Mutating a nanobody against a bacterial mRNA interferase

The target is a bacterial mRNA interferase: MAEIEIWRGDIVLVDLSGALGGEKKNDASIGARPCVVVQNDGGNRASPLTIVAPLNDAKQYKGYPTQVQVTPQDGVQKDCIVDCGHLRNIDRDARIQKWLGRLSAAAMTRVNEALKASLGL

The starting nanobody, numbered sequentially along its chain, is: QVQLVESGGGSVQAGGSLRLSCAASGKTDDIFKMGWFRQAPGKEREGVAALLTESGRTYYADSVKGRFTVSLDNAKNTVYLQMNSLKPEDTALYYCAAWAITGFDGDLVKIYIYWGQGTQVTVSA

A model of the two together, with the target as the first chain:
């Protein structure tokens, strides 16, 4: 079975509902969350788990130091927010469904600051 | 639009094998997962097996692990379900499914599931 290789700063499609078996009906649309991988790459190689920050709609910006505004210039599909206030620990192989891209180095610098704020560092 | 055409269903005695095929056509570039569901009479539809088209990662229901194998021929946009050691409880209408990205909506990647019309598998004791 193929393992999914991920790196810090990757944007990945994540099934946060755990609903692979939940597709029981003809659904017209099912949502999944784009997320930024924020776990260090040593951990990404050594563990089946990784840590992600979800992307949120740009309209959810409240000015919190844990929120990072990003635009398509940063590698996302539309203006959105990296939500470093709601980090998730996920099983890489069970939950990551597709690589979507990679966040710019400039955006990741801002994510690092938001992570410090989120974790009290 | 994506069209899915299943084939390979039929009747077989317990212990036998069948291979289901599902060919995808149309706008297939956005498909990232393909798989199989089944519905037995009086039961709810359940997931059987799925495959991520990019990585090749596969998933199986516990009831079929070790007996069923899902695989993909990318050149033909065709997913297969090899069903070995069939049991009467595998009797069901089997549906092919394909998951496609249809857009982005702020905090969600929008996904649409295309379904085939189903192919009957009947396993006699």
């Amino acid at each position: 079975m193929a393992e999914i290789e991920i790196w810090r700063g990757d944007i990945v499609l994540v099934d946060l509902s755990g609903a692979l078996g939940g597709e029981k009906k003809n659904d017209a649309s099912i949502g999944a969350r784009p997320c930024v991988v924020v776990q260090n790459d040593g951990g990404n190689r050594a563990s089946p788990l990784t840590i992600v920050a979800p992307l949120n709609d740009a309209k959810q910006y409240k000015g919190y130091p844990t929120q990072v505004q990003v635009t398509p210039q940063d590698g996302v599909q539309k203006d959105c927010i990296v939500d470093c206030g709601h980090l998730r620990n996920i099983d890489r192989d069970a939950r990551i469904q597709k690589w979507l891209g990679r966040l710019s180095a400039a955006a990741m610098t801002r994510v690092n600051e938001a992570l410090k704020a989120s974790l009290g560092l | 639009q994506v069209q899915l055409v299943e084939s390979g269903g039929g009747s077989v005695q317990a212990g036998g094998s069948l291979r289901l095929s599902c060919a995808a056509s149309g706008k297939t570039d956005d498909i990232f997962k393909m798989g199989w569901f089944r519905q037995a009479p009086g039961k709810e539809r359940e997931g059987v097996a799925a495959l991520l088209t990019e990585s090749g990662r596969t998933y199986y229901a516990d009831s079929v692990k070790g007996r069923f194998t899902v695989s993909l021929d990318n050149a033909k946009n065709t997913v297969y379900l090899q069903m070995n050691s069939l049991k009467p409880e595998d009797t069901a209408l089997y549906y092919c499914a394909a998951w496609a990205i249809t857009g982005f909506d702020g905090d969600l990647v929008k996904i649409y599931i295309y379904w085939g019309q189903g192919t009957q598998v009947t396993v006699s004791a």

Every structure and every effect on binding described here is a computed prediction, not a measurement.

The first trial pairs F104Q with G106K in CDR3, and predicted affinity falls far below that of the starting design. Binder Phe104 originally rests against target Gln77, while Gly106 only grazes target Asn56, Asp57 and Lys78. The double mutant cannot be placed reliably on the target. Losing the ring or crowding the glycine site could each be responsible, and the starting sequence remains the working design.

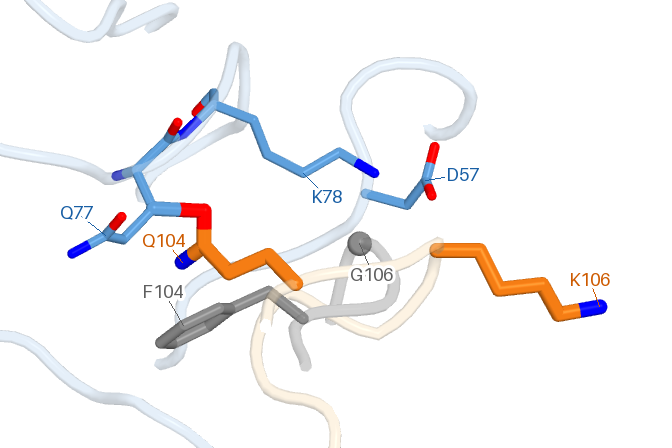
F104Q and G106K near target Asp57, Gln77 and Lys78, with old side chains in gray, new ones in orange and target residues in blue. Throughout, dashed lines are the polar contacts of just the one model drawn; the text goes by what most predictions agree on, which may be fewer bonds.

Next is S55L in CDR2, which I expect to strengthen binding. The serine hardly reaches target Ala2 and Ile4, whereas leucine settles against target Ile4, Ile96, Gln97 and Lys98. Burying a hydrophobic side chain beside the isoleucines probably outweighs the lost contact between binder Trp99 and target Glu23. S55L joins the working design.

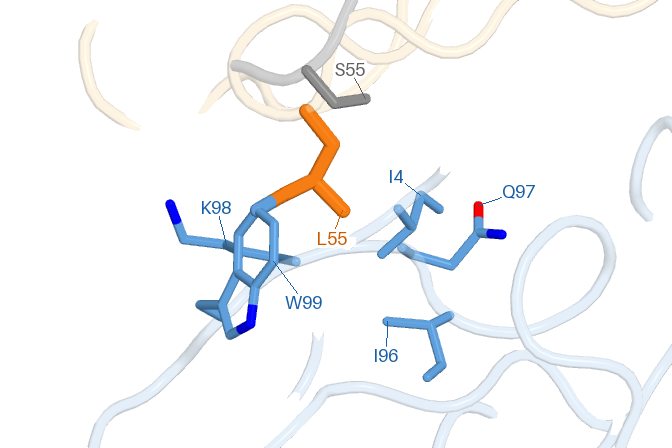
S55L with target Ile4, Ile96, Gln97, Lys98 and Trp99.

K110Y, in CDR3, goes down as a large predicted regression from the working design. Neither lysine nor tyrosine holds a consistent contact with the target. Binder Ile113 does come away from target Glu23, but the contacts do not account for so large a drop. Lys110 stays.

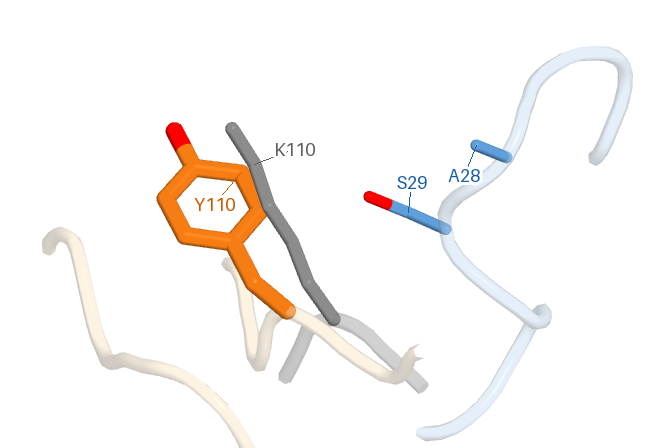
K110Y with target Ala28 and Ser29.

Modelled affinity after I113T, near the end of CDR3, stands about level with that of the working design. Isoleucine lies against target Glu23, while the smaller threonine just brushes target Ala28. The pose shifts, and binder Ile111 loses its backbone hydrogen bond to that alanine. These contacts appear dispensable, but nothing is gained and Ile113 is retained.

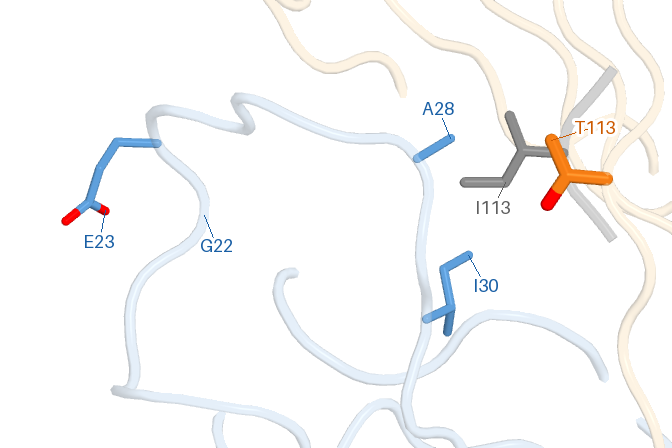
I113T with target Gly22, Glu23, Ala28 and Ile30.

My reading of the prediction is that K33R, in CDR1, strengthens binding. Both side chains hydrogen-bond to target Gln97. The binder repositions, giving up the backbone bond from its Ile111 to target Ala28 and the packing of its Ile113 on target Glu23. Arginine's longer reach may let it hold the glutamine from a more favorable pose, though the contacts alone do not explain the gain. K33R is carried forward.

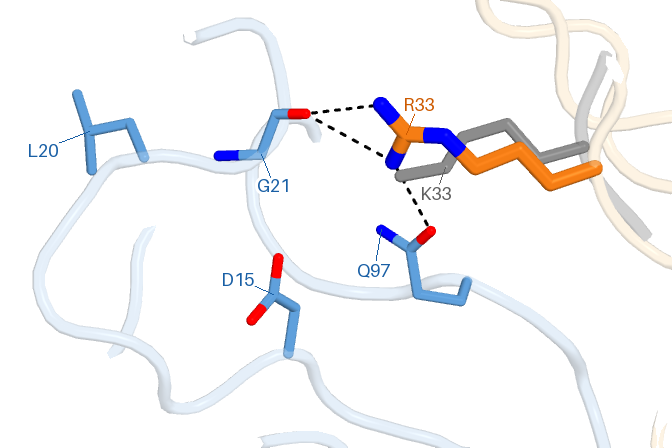
K33R with target Asp15, Leu20, Gly21 and Gln97.

The neighboring mutation, F32V, registers as a major setback in computed binding. The phenylalanine spans target Leu13, Gln97 and Lys98, and valine reaches only the last. As the pose shifts, binder Arg33, Ile101 and Phe104 let go of target Gln97, Lys98 and Gln77, respectively. New hydrogen bonds from binder Glu54, Val109 and Ile111 to the target backbone do not compensate. I infer that the ring seats the binder on these strands, and Phe32 stays.

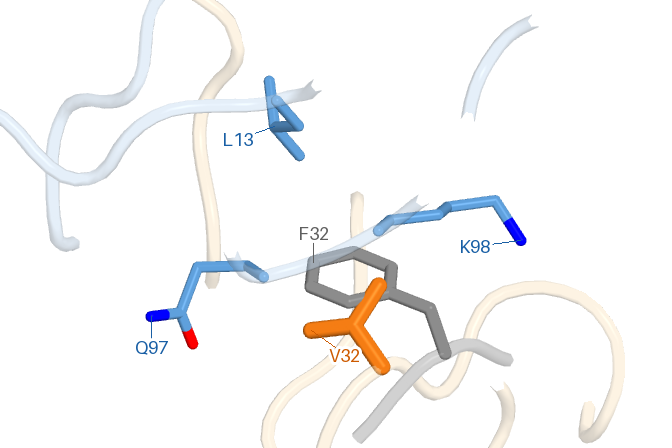
F32V with target Leu13, Gln97 and Lys98.

With D107Y and Y112K together in CDR3, predicted affinity rises above that of the working design. Binder Asp107 makes only glancing contact with target Pro34, but tyrosine lies across target Leu55, Asn56, Asp57 and Cys80 and hydrogen-bonds to that aspartate. Binder Phe32 also picks up target Ile30, and Phe104 gains target Pro34 and Leu100. Binder position 112 has no lasting contact before or after. A ring bearing a hydrogen-bond donor suits this partly acidic patch, although the trial cannot divide the credit between the mutations. Both are kept.

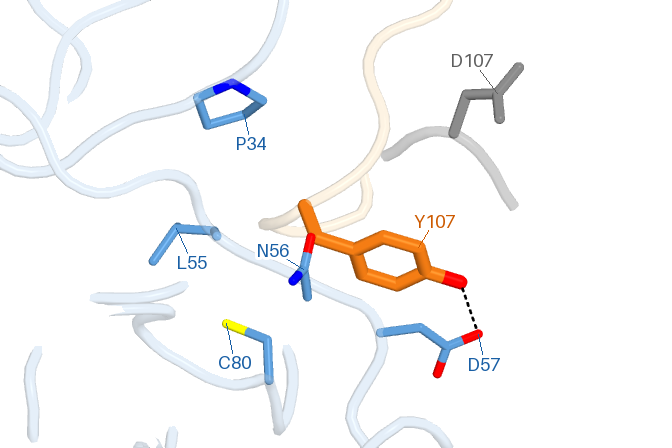
D107Y with target Pro34, Leu55, Asn56, Asp57 and Cys80, the old binder superposed on the new pose.

I expect E54Q, in CDR2, to leave binding essentially unchanged. Glutamate forms a salt bridge with target Lys98, whereas neutral glutamine leans on target Trp99 and hydrogen-bonds to its backbone. Target Ile30 meanwhile exchanges binder Arg33 for Ile111 as a partner. It looks like an even trade, and Glu54 remains.

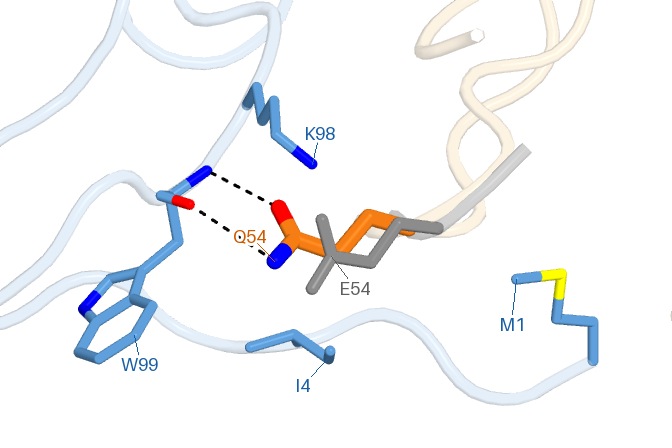
E54Q with target Met1, Ile4, Lys98 and Trp99.

I101L, in CDR3, counts as no real change in modelled binding. Either isomer rests against target Lys98, presumably along its aliphatic stem, so the branch point seems unimportant. Binder Arg33 loses touch with target Ile30 at no evident cost. The working design keeps Ile101.

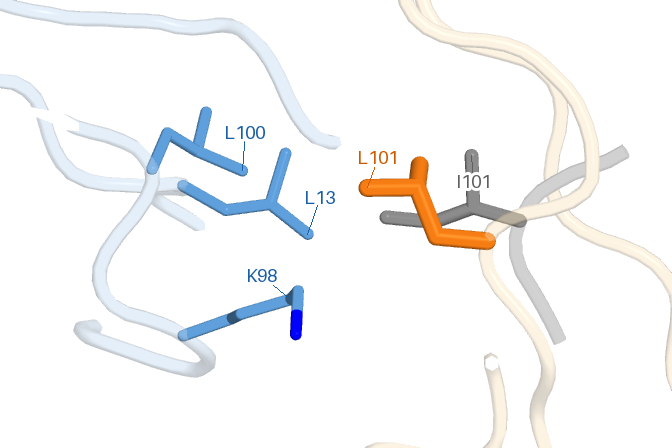
I101L with target Leu13, Lys98 and Leu100.

Computed affinity after L52W, in CDR2, stands far below that of the working design. Leucine sits against target Gln97, and tryptophan keeps that contact and adds a hydrogen bond. However, the pose shifts: binder Phe32 leaves target Leu13 and Ile30, and binder Arg33 also leaves that isoleucine. Binder Arg57 gains a bond to the backbone of target Asp93, and Ile111 reaches target Ile30, but the bulky indole seems to disturb more than it adds. The mutation is dropped.

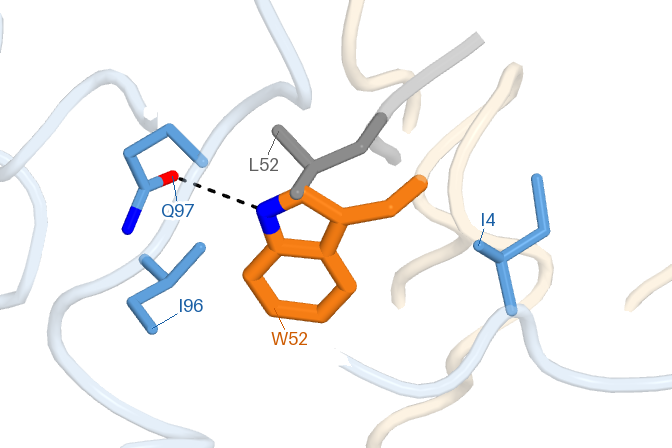
L52W with target Ile4, Ile96 and Gln97.

At the same position, I expect L52F to weaken binding greatly. Phenylalanine still meets target Gln97, but the pose moves again, and this time binder Arg57 loses target Met1 and Ile4. The two aromatics disrupt different contacts, which suggests that a ring cannot fit here without displacing the binder. Leu52 stays.

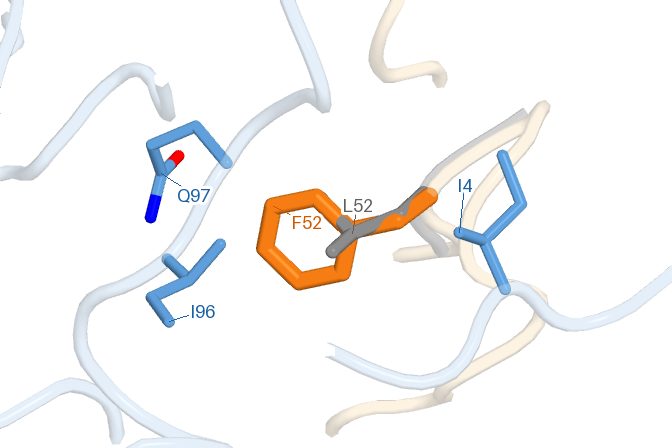
L52F with target Ile4, Ile96 and Gln97.

Y59H, further along CDR2, comes out as a predicted regression. Tyrosine hydrogen-bonds to the backbone of target Asp93 and lies against Ala94 in the same helix. Histidine only skims both, probably because it is too short. Binder Leu51 and Leu55 gain contacts with target Met1 and Ile4, while binder Arg57 leaves those residues for target Glu3. That rearrangement does not make up the loss, and Tyr59 is retained.

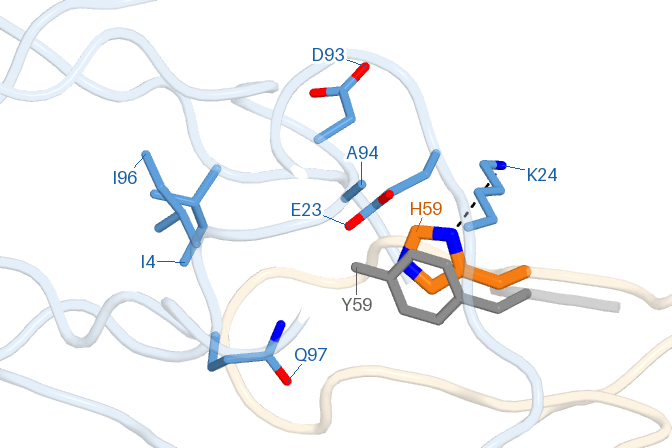
Y59H with target Ile4, Glu23, Lys24, Asp93, Ala94, Ile96 and Gln97.

Combining L52V in CDR2 with I111F in CDR3 puts predicted affinity far below that of the working design. Beforehand, binder Leu52 contacts target Gln97, and Ile111 lightly touches target Ile30 and Ala32. The mutant has no dependable pose from which to read new contacts. Valine may be too short or phenylalanine too bulky, but neither is tested alone, and neither is kept.

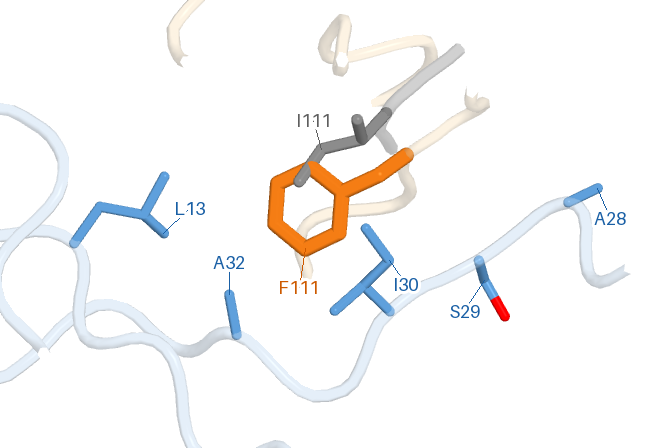
I111F with target Leu13, Ala28, Ser29, Ile30 and Ala32.

My expectation for E54S, in CDR2, is that binding stays about the same. Serine gives up the salt bridge and scarcely reaches target Lys98, while binder Gly47 gains a backbone hydrogen bond with target Lys24. Taken with E54Q, this suggests that the charge pair is replaceable. The working design still has Glu54.

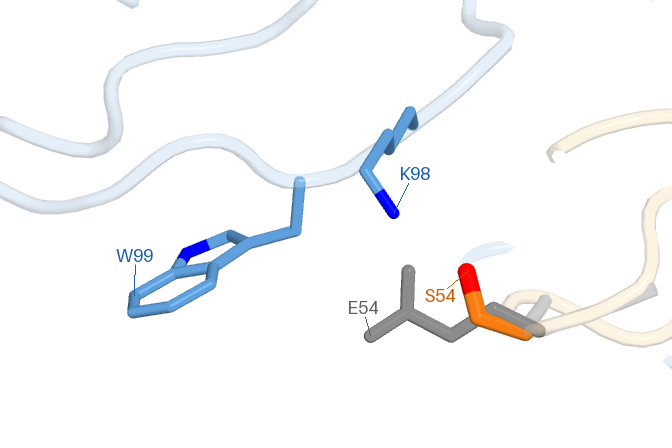
E54S with target Lys98 and Trp99.

R33K, which restores the original CDR1 residue, is a large step backward in predicted binding. Lysine keeps the hydrogen bond to target Gln97 and adds a salt bridge with target Asp15, but lacks arginine's packing on target Ile30. Binder Phe32 also loses that isoleucine, binder Phe37 moves from target Ala28 to Glu23, and binder Trp99 loses its bond to the backbone of target Ala28. A new contact between binder Tyr59 and target Leu20 does not rescue it. Arginine probably helps hold the binder against the target loop carrying Ala28 and Ile30, and it stays.

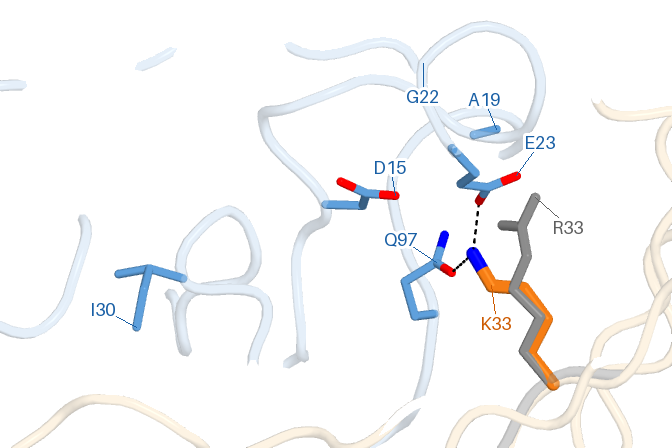
R33K with target Asp15, Ala19, Gly22, Glu23, Ile30 and Gln97.

The best design overall carries K33R, S55L, D107Y and Y112K. Its interface is modelled with confidence, and it is predicted to bind far better than the starting nanobody.

Its sequence is: QVQLVESGGGSVQAGGSLRLSCAASGKTDDIFRMGWFRQAPGKEREGVAALLTELGRTYYADSVKGRFTVSLDNAKNTVYLQMNSLKPEDTALYYCAAWAITGFDGYLVKIKIYWGQGTQVTVSA

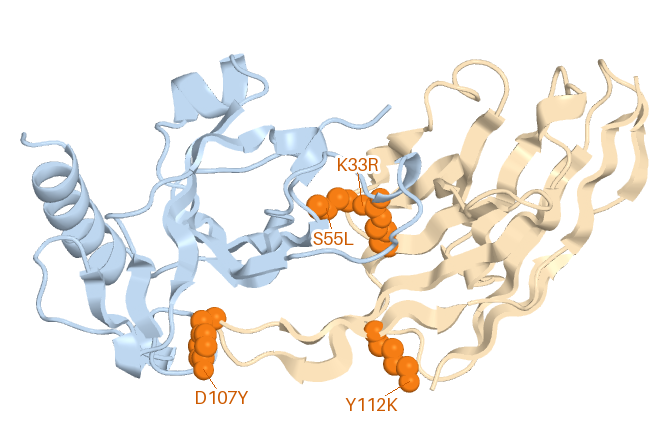
The whole final complex, with the target in pale blue, the binder in pale orange and side chains that differ from the start as orange spheres.

Against this target, the predictions favor a binder that packs closely around target Gln97 and Lys98. On the binder, that means a large ring at 32 reaching across to target Leu13, arginine at 33 linking target Gln97 and Ile30, and leucines at 52 and 55, the latter meeting target Ile4 and Ile96. Isoleucine and leucine serve equally at binder position 101, and tyrosine at 59 has the length to reach the backbone of target Asp93.

In CDR3, the favored design places Phe104 against target Pro34, Gln77 and Leu100, and Tyr107 against the target patch of Leu55, Asn56, Asp57 and Cys80, though both binder positions are tested only in paired mutations. Binder positions 54 and 113 tolerate the polar replacements tried, without benefit.

The predictions argue against shrinking binder residues 32 or 59, returning to lysine at 33, or putting an aromatic ring at 52. They also disfavor tyrosine at 110, even though that position has no steady contact with the target. An added hydrogen bond or salt bridge appears to be a poor bargain here when it costs the packing around CDR1.